The nanobody covered a mostly helical surface of the VIP2 protein from Plotvirus, where exposed tryptophan, valine and alanine side chains lay among polar and charged neighbors. All structures and outcomes described here were computed, so each verdict reflects a predicted interface and not a laboratory measurement.

Target sequence: MTGPTESRSANRTEIKGKSSDDVDTAIDDLKAAQDSNKSDAKAKVALERIRHYDSPTDFKPPRSAQDHKRQSLASYRDVSSAINGSLRSGENISRNAWKRGVVEDLDSMISESTLKRPITVRRFIGQSAGGSGIRGDYARVKKQLESGTFKDKGFMSTEAVTPGYSVGQMGRLWSDRGKPGENDFVLEMDLPKGFNALDLRMEDLNDNHLSEILLPRNTEWEVTGTRTEDGITVYKLRPSTKPTYDEVPSKRRKKS

Starting nanobody: AVQLQASGGGFVQPGGSLRLSCAASGFTSSILAIGWFRQAPGKEREFVSAILWISGYTYYADSVKGRFTISRDNSKNTVYLQMNSLRAEDTATYYCAAELWKNGGGSAEYDYWGQGTQVTVSS

Computed backbone of the complex, before any changes:
Amino acid sequence: MTGPTESRSANRTEIKGKSSDDVDTAIDDLKAAQDSNKSDAKAKVALERIRHYDSPTDFKPPRSAQDHKRQSLASYRDVSSAINGSLRSGENISRNAWKRGVVEDLDSMISESTLKRPITVRRFIGQSAGGSGIRGDYARVKKQLESGTFKDKGFMSTEAVTPGYSVGQMGRLWSDRGKPGENDFVLEMDLPKGFNALDLRMEDLNDNHLSEILLPRNTEWEVTGTRTEDGITVYKLRPSTKPTYDEVPSKRRKKS
Amino acid sequence: AVQLQASGGGFVQPGGSLRLSCAASGFTSSILAIGWFRQAPGKEREFVSAILWISGYTYYADSVKGRFTISRDNSKNTVYLQMNSLRAEDTATYYCAAELWKNGGGSAEYDYWGQGTQVTVSS
């Protein structure tokens, strides 16, 4: 099983009815397996099937296990908190050769992968140690969000919003012991067509990590709204650093 | 704390092979990665190879890819560096080092270092 909590991705668009019940069952099974120190692989596969989405990119990971980019993807999925922790702390990651290699490969692959359509993604942020890929930086993140802008120096692992998976279920899945804290929150990000991101699929990487939409490091966000859903605060964000995805412009001019 | 003991250096002809060992003891469950580094006289210490402790994923400097192989024996908490097709420029003192898991990110490159072991490649 992988170690750091940041290596896990999450989410789905809310759907009512039977699909929501199936998500609850899969979350219950996952938590029971973890509580008894048993494999959670079956529960994760079930969640993947329920949370299925059509890929918003043409990205395909390199197939060879010996390809250094394939290896960097696998390493990120296994130990993302070590990578992002170094980035978010402001440490000069260049001094750590394997982390630098992973970051360079991720930057390269992200820069070459664009969304074919707009999508909405979510990230759960827990105040306690067990629930956040931005752990150790909670107070700064919260203060920035309240001021109206937020910058993430790390790669943010997110879930595509898909049918059948509510904010509340996301909170159960990613919070410590399945109980979101009073101050935990969700980031909900509207990504435009052309935005750079990777679609990392469990089936493509043949691993035990839920599929995720991986966002570029150093993305700046503008808070466009807040709401409470399922008892959890949701901050609605859009990217405020415009030039990256709009700077694929030669194809736009040539599209005529 | 984690203790590291590197061994296996020696003299070898160009094209020859050596295997270095790095035995880890102590709180080995806290290890994130074991790396090999080398330093030749008058040069900066440079990265050679690393292996992630739990998953076994491996990393290599471009200068050693295809010639060196890092591996781990889980039963003995030992990491090996198999060095094949050795060249004069591989001559250096080789060090193994451990990087530990840290809450909150932000880490020095590697937290614990073994004693160096000399590798000399000469015709």

Residues are numbered sequentially along each chain, not by an antibody scheme. At the start, the binder's Leu32, Leu52 and Tyr59 gathered around target Trp98, while binder Glu99 paired with target Lys99. Each trial modified the incumbent, the best design up to that point, and was compared with it.

## Trial 1: N103Y

N103Y, in CDR3, was predicted to improve binding and was carried forward. Asparagine had only grazed Arg135 in a target loop, whereas tyrosine lay against it, and the backbone of binder Gly106 gained a hydrogen bond to target Ser89. Either the new contacts or a subtle adjustment of CDR3 could have contributed.

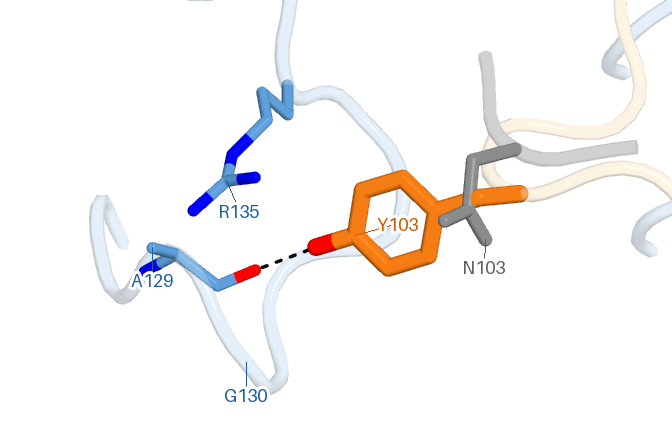
N103Y near target Ala129, Gly130 and Arg135, with the old side chain gray, the new one orange and target residues blue. Each close-up shows one of several predicted models, with close polar atoms joined by dashes; a bond that most other predictions lack is treated as absent in the text.

## Trial 2: T58E+G105L

With T58E+G105L, computed binding went down sharply. Binder Thr58 had lightly touched target Gln71, and binder Gly105 had hydrogen-bonded through its backbone to target Ser86. The variant could not be placed reliably. Leucine may have crowded a close backbone approach, but neither substitution was tested alone.

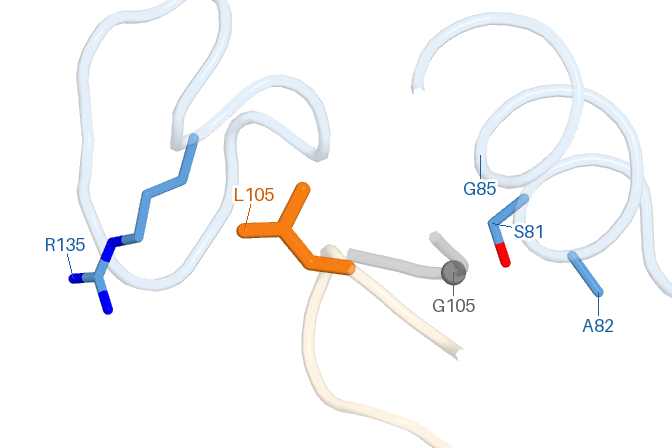
G105L overlaid on the incumbent's pose, near target Ser81, Ala82, Gly85 and Arg135.

## Trial 3: Y57R

The CDR2 substitution Y57R ranked far lower. Tyrosine had rested on Gln71 and Ala74 of a target helix, and with arginine no dependable binding mode emerged. A flexible, charged chain was probably a poor replacement for a flat ring on this surface.

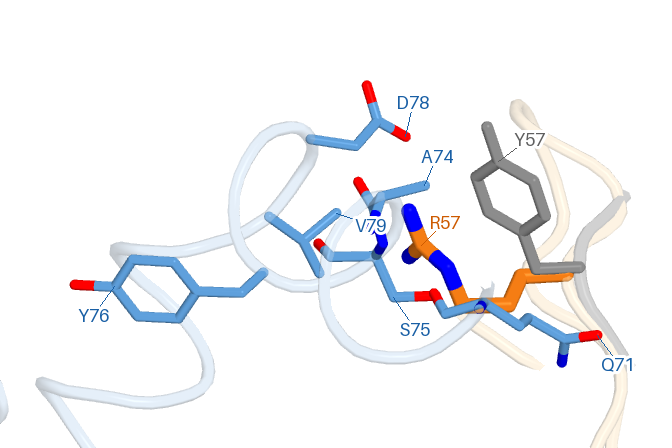
Y57R superimposed on the incumbent's pose, beside target Gln71, Ala74, Ser75 and Asp78.

## Trial 4: E109Q

The calculation strongly disfavored E109Q. This CDR3 glutamate had formed a salt bridge with target Arg95, and the variant's position on the target was uncertain. Because glutamine keeps nearly the same shape but lacks the charge, the result suggests that the charge mattered.

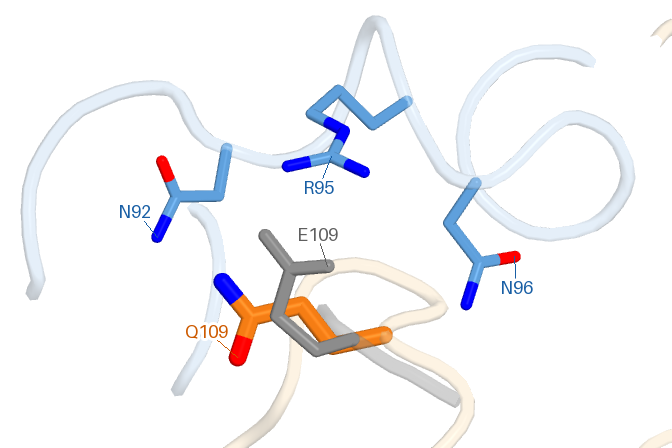
E109Q laid onto the incumbent's pose, with target Asn92, Arg95 and Asn96.

## Trial 5: A108S

A108S was predicted to stabilize the complex and joined N103Y in the incumbent. Alanine at this CDR3 position had offered a backbone hydrogen bond to target Asn96. Serine kept it, nestled against Asn96 and added hydrogen bonds to target Ser86 and Lys99. A small hydroxyl apparently suited this polar site well enough to outweigh the loss of the bond between binder Gly106 and target Ser89.

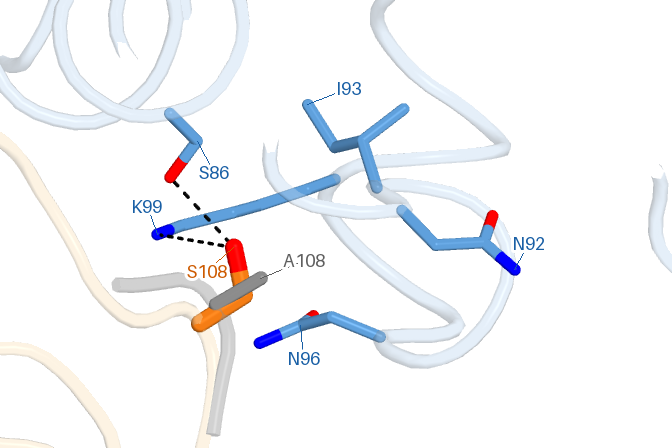
A108S among target Ser86, Asn96 and Lys99.

## Trial 6: L32I

L32I, in CDR1, was predicted to impair binding. Leucine had fitted against target Val79 and Trp98, while isoleucine only brushed Ala82 and Trp98. Binder Ser108 also lost its packing with target Asn96 and its bond to Lys99, although the CDR3 backbone gained bonds to target Glu91 and Lys99. Isoleucine branches closer to the backbone, which may have spoiled the fit despite its equal size.

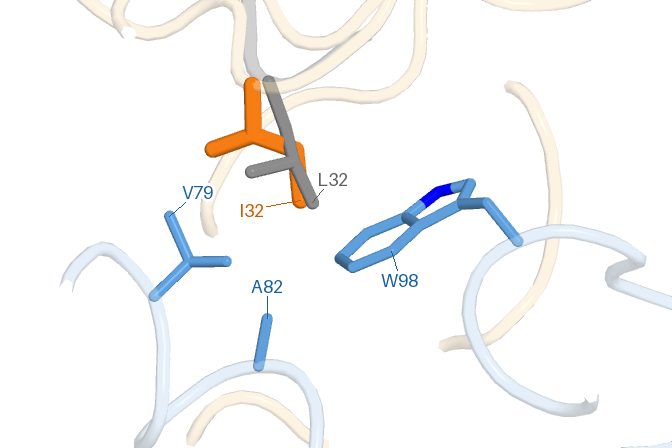
L32I facing target Val79, Ala82 and Trp98.

## Trial 7: Y103Q

Y103Q ranked lower than the incumbent. Binder Tyr103 by now both leaned on target Arg135 and hydrogen-bonded to it, whereas glutamine hardly reached it. That loss may have contributed, though the side chain's influence on the shape of CDR3 could matter as much.

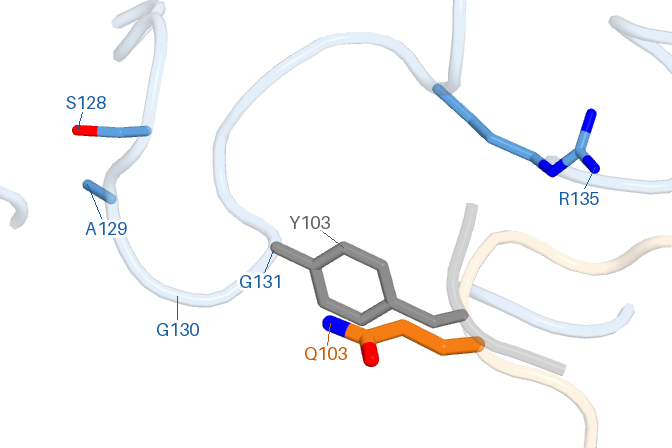
Y103Q beside target Ser128 to Gly131 and Arg135.

## Trial 8: W101T

Computed binding fell steeply with W101T. Binder Trp101 had lain against target Val79 in the starting design but only skimmed Ser81 in the incumbent, and the threonine variant had no trustworthy placement. So faint a contact does not explain the loss; perhaps the large ring supported the CDR3 conformation.

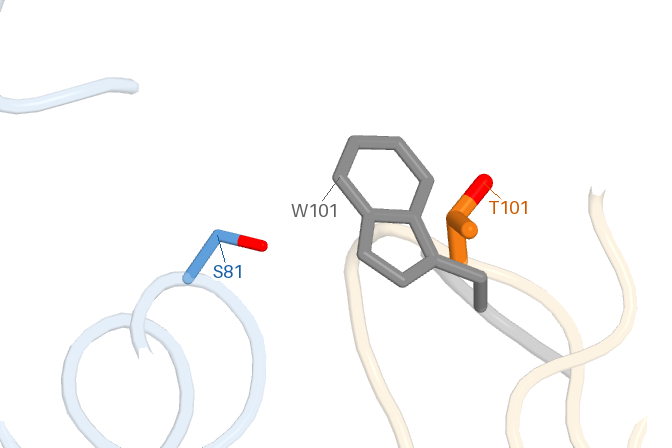
W101T next to target Ser81.

## Trial 9: E99R

E99R was predicted to destabilize the complex severely. Binder Glu99, in CDR3, had hydrogen-bonded to target Asn96 and Trp98 and formed a salt bridge with target Lys99. The variant yielded no reliable arrangement, plausibly because a longer, positive side chain would disrupt this network and repel the lysine.

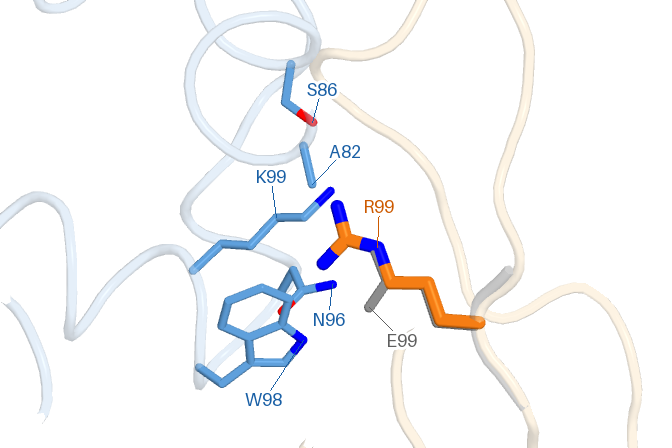
E99R overlaid on the incumbent's pose, near target Asn96, Trp98 and Lys99.

## Trial 10: G106K+S107Q

The pair G106K+S107Q was heavily disfavored by the calculation. The backbone of binder Gly106 had bonded to target Gly85 and Ser86, while binder Ser107 had made glancing contact with Ser86, Glu91 and Lys99. The variant's pose was unresolved. Two long side chains may have overfilled this stretch, but their effects cannot be separated.

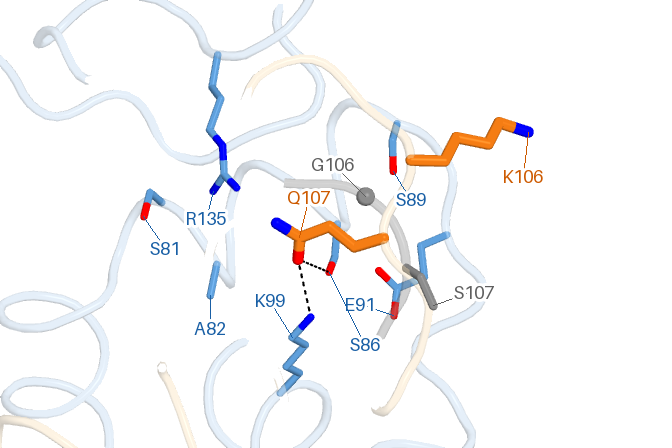
G106K+S107Q with target Ser86, Ser89, Glu91 and Lys99.

## Trial 11: Y103T

Computed binding went up with Y103T, and threonine replaced tyrosine in the incumbent. The packing and hydrogen bond with target Arg135 disappeared, and threonine made no lasting contact of its own. The contacts therefore do not explain the gain. Engaging Arg135 was evidently dispensable, and threonine may have suited the loop's conformation.

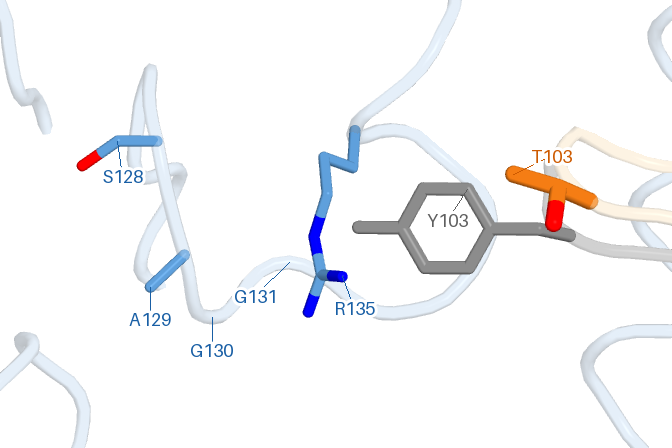
Y103T near target Ser128 to Gly131 and Arg135.

## Trial 12: S55G+L100I

S55G+L100I ranked higher, and both substitutions were kept. Binder position 55 only grazed target Asp78 before and after, and position 100 had no persistent contact in either form. Nearby in CDR2, however, Leu52 gained packing with target Val79, Ile54 settled against target Asp78, and Tyr57 formed a hydrogen bond to that aspartate. Glycine may have let CDR2 sit closer, but neither substitution can be credited alone.

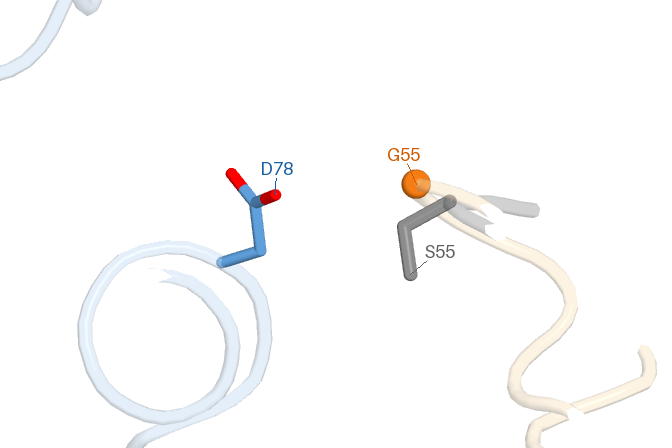
S55G beside target Asp78.

## Trial 13: Y57P

The calculation disfavored Y57P. Binder Tyr57 had spanned target Gln71, Ala74, Ser75 and Asp78, hydrogen-bonding to the last, while proline reached only Ser75. Binder Thr58 also lost its backbone bond to Gln71. New contacts from binder Leu52 to target Ser75 and from binder Gly105 to target Ser86 apparently could not replace the ring's broad coverage of the helix.

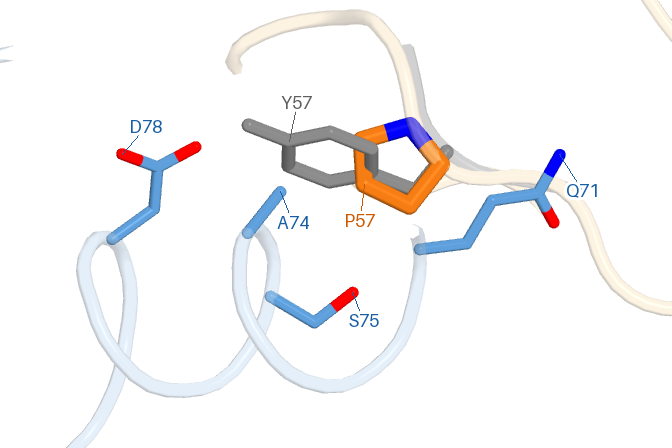
Y57P against target Gln71, Ala74, Ser75 and Asp78.

## Trial 14: Y59R

Y59R left computed binding about level, so the incumbent stood. The CDR2 tyrosine had hydrogen-bonded to target Ser75 and contacted Trp98 and Val102. Arginine still lay against Trp98, and also touched target Gly101, bonded to Ser72 and formed a salt bridge with target Asp105. One set of interactions seems to have offset the other.

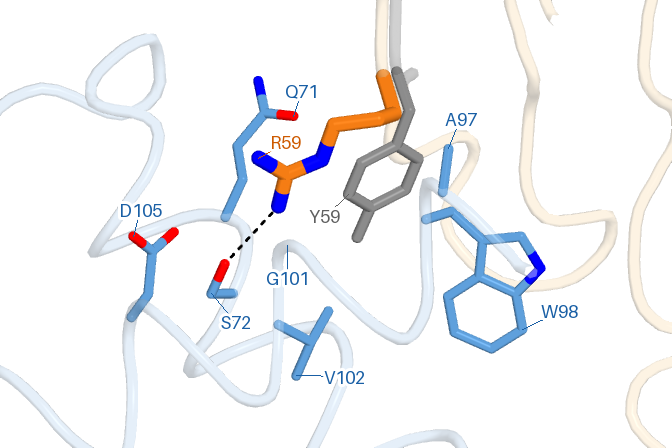
Y59R among target Ser72, Trp98, Gly101, Val102 and Asp105.

## Trial 15: I54K

I54K ranked about the same and was not adopted. Both side chains rested against target Asp78 from CDR2, and lysine formed no salt bridge with it. Its hydrocarbon stem probably just stood in for isoleucine, a reminder that neighboring opposite charges need not pair.

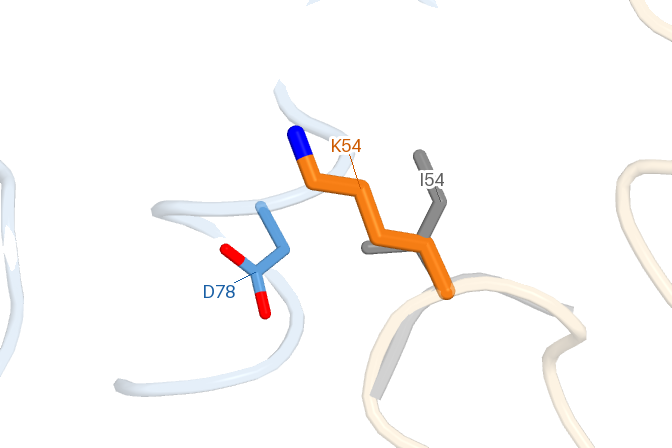
I54K next to target Asp78.

## Trial 16: G106N

Predicted binding was essentially unchanged by G106N, and glycine stayed. Its backbone hydrogen bonds to target Ser86 and Ser89 gave way to light contacts with Ala82, Gly85, Ser86, Glu91 and Lys99. Meanwhile, binder Glu109 gained a salt bridge with target Arg95, which may have compensated.

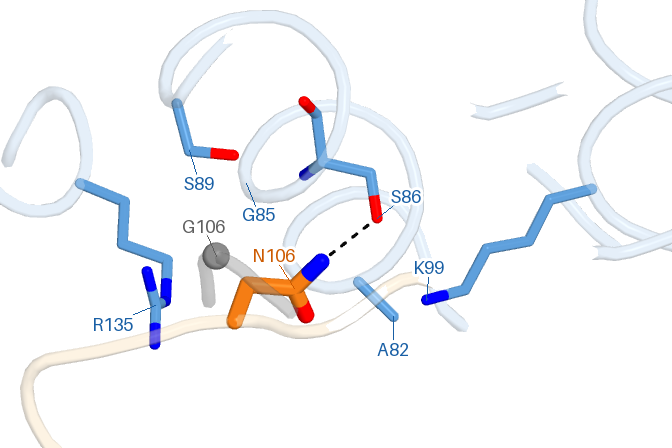
G106N near target Ala82, Gly85, Ser86, Ser89 and Lys99.

## The best design and what the target favors

The best design came from trial 12. It carried S55G+L100I+N103T+A108S relative to the start, ranked far higher than it, and had a confidently predicted interface.

Final nanobody: AVQLQASGGGFVQPGGSLRLSCAASGFTSSILAIGWFRQAPGKEREFVSAILWIGGYTYYADSVKGRFTISRDNSKNTVYLQMNSLRAEDTATYYCAAEIWKTGGGSSEYDYWGQGTQVTVSS

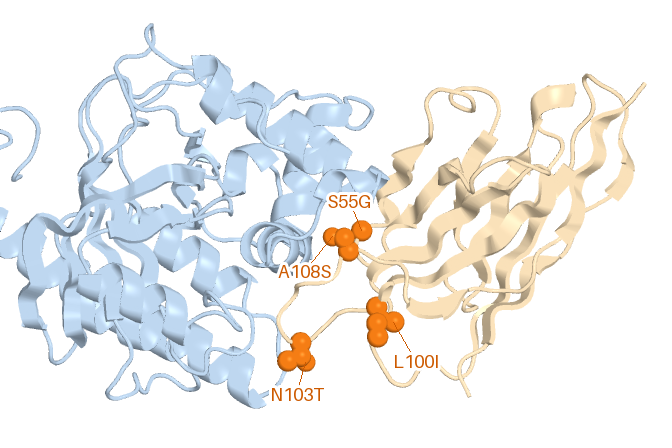
The final complex, with the target pale blue, the binder pale orange and side chains that differ from the start as orange spheres.

The predictions favored a hydrophobic cradle for target Trp98, built from binder Leu32, Ala33, Ala50, Leu52 and Tyr59, with framework Phe47 on the adjacent target Ala97. Leucine was preferred to isoleucine at binder position 32, tyrosine to arginine or proline at 57, and tryptophan to threonine at 101, beside target Val79. On the polar side, they favored acidic binder residues at 99 and 109, near target Lys99 and Arg95, and a small hydroxyl at 108. Threonine ranked best at 103 without steady contact.

The calculation tolerated lysine at binder position 54, arginine at 59 and asparagine at 106, without gain. It argued against reversing the charge of Glu99, neutralizing Glu109 or removing the rings at 57 and 101. Long side chains at 105 to 107 also looked risky, although that evidence came only from paired substitutions.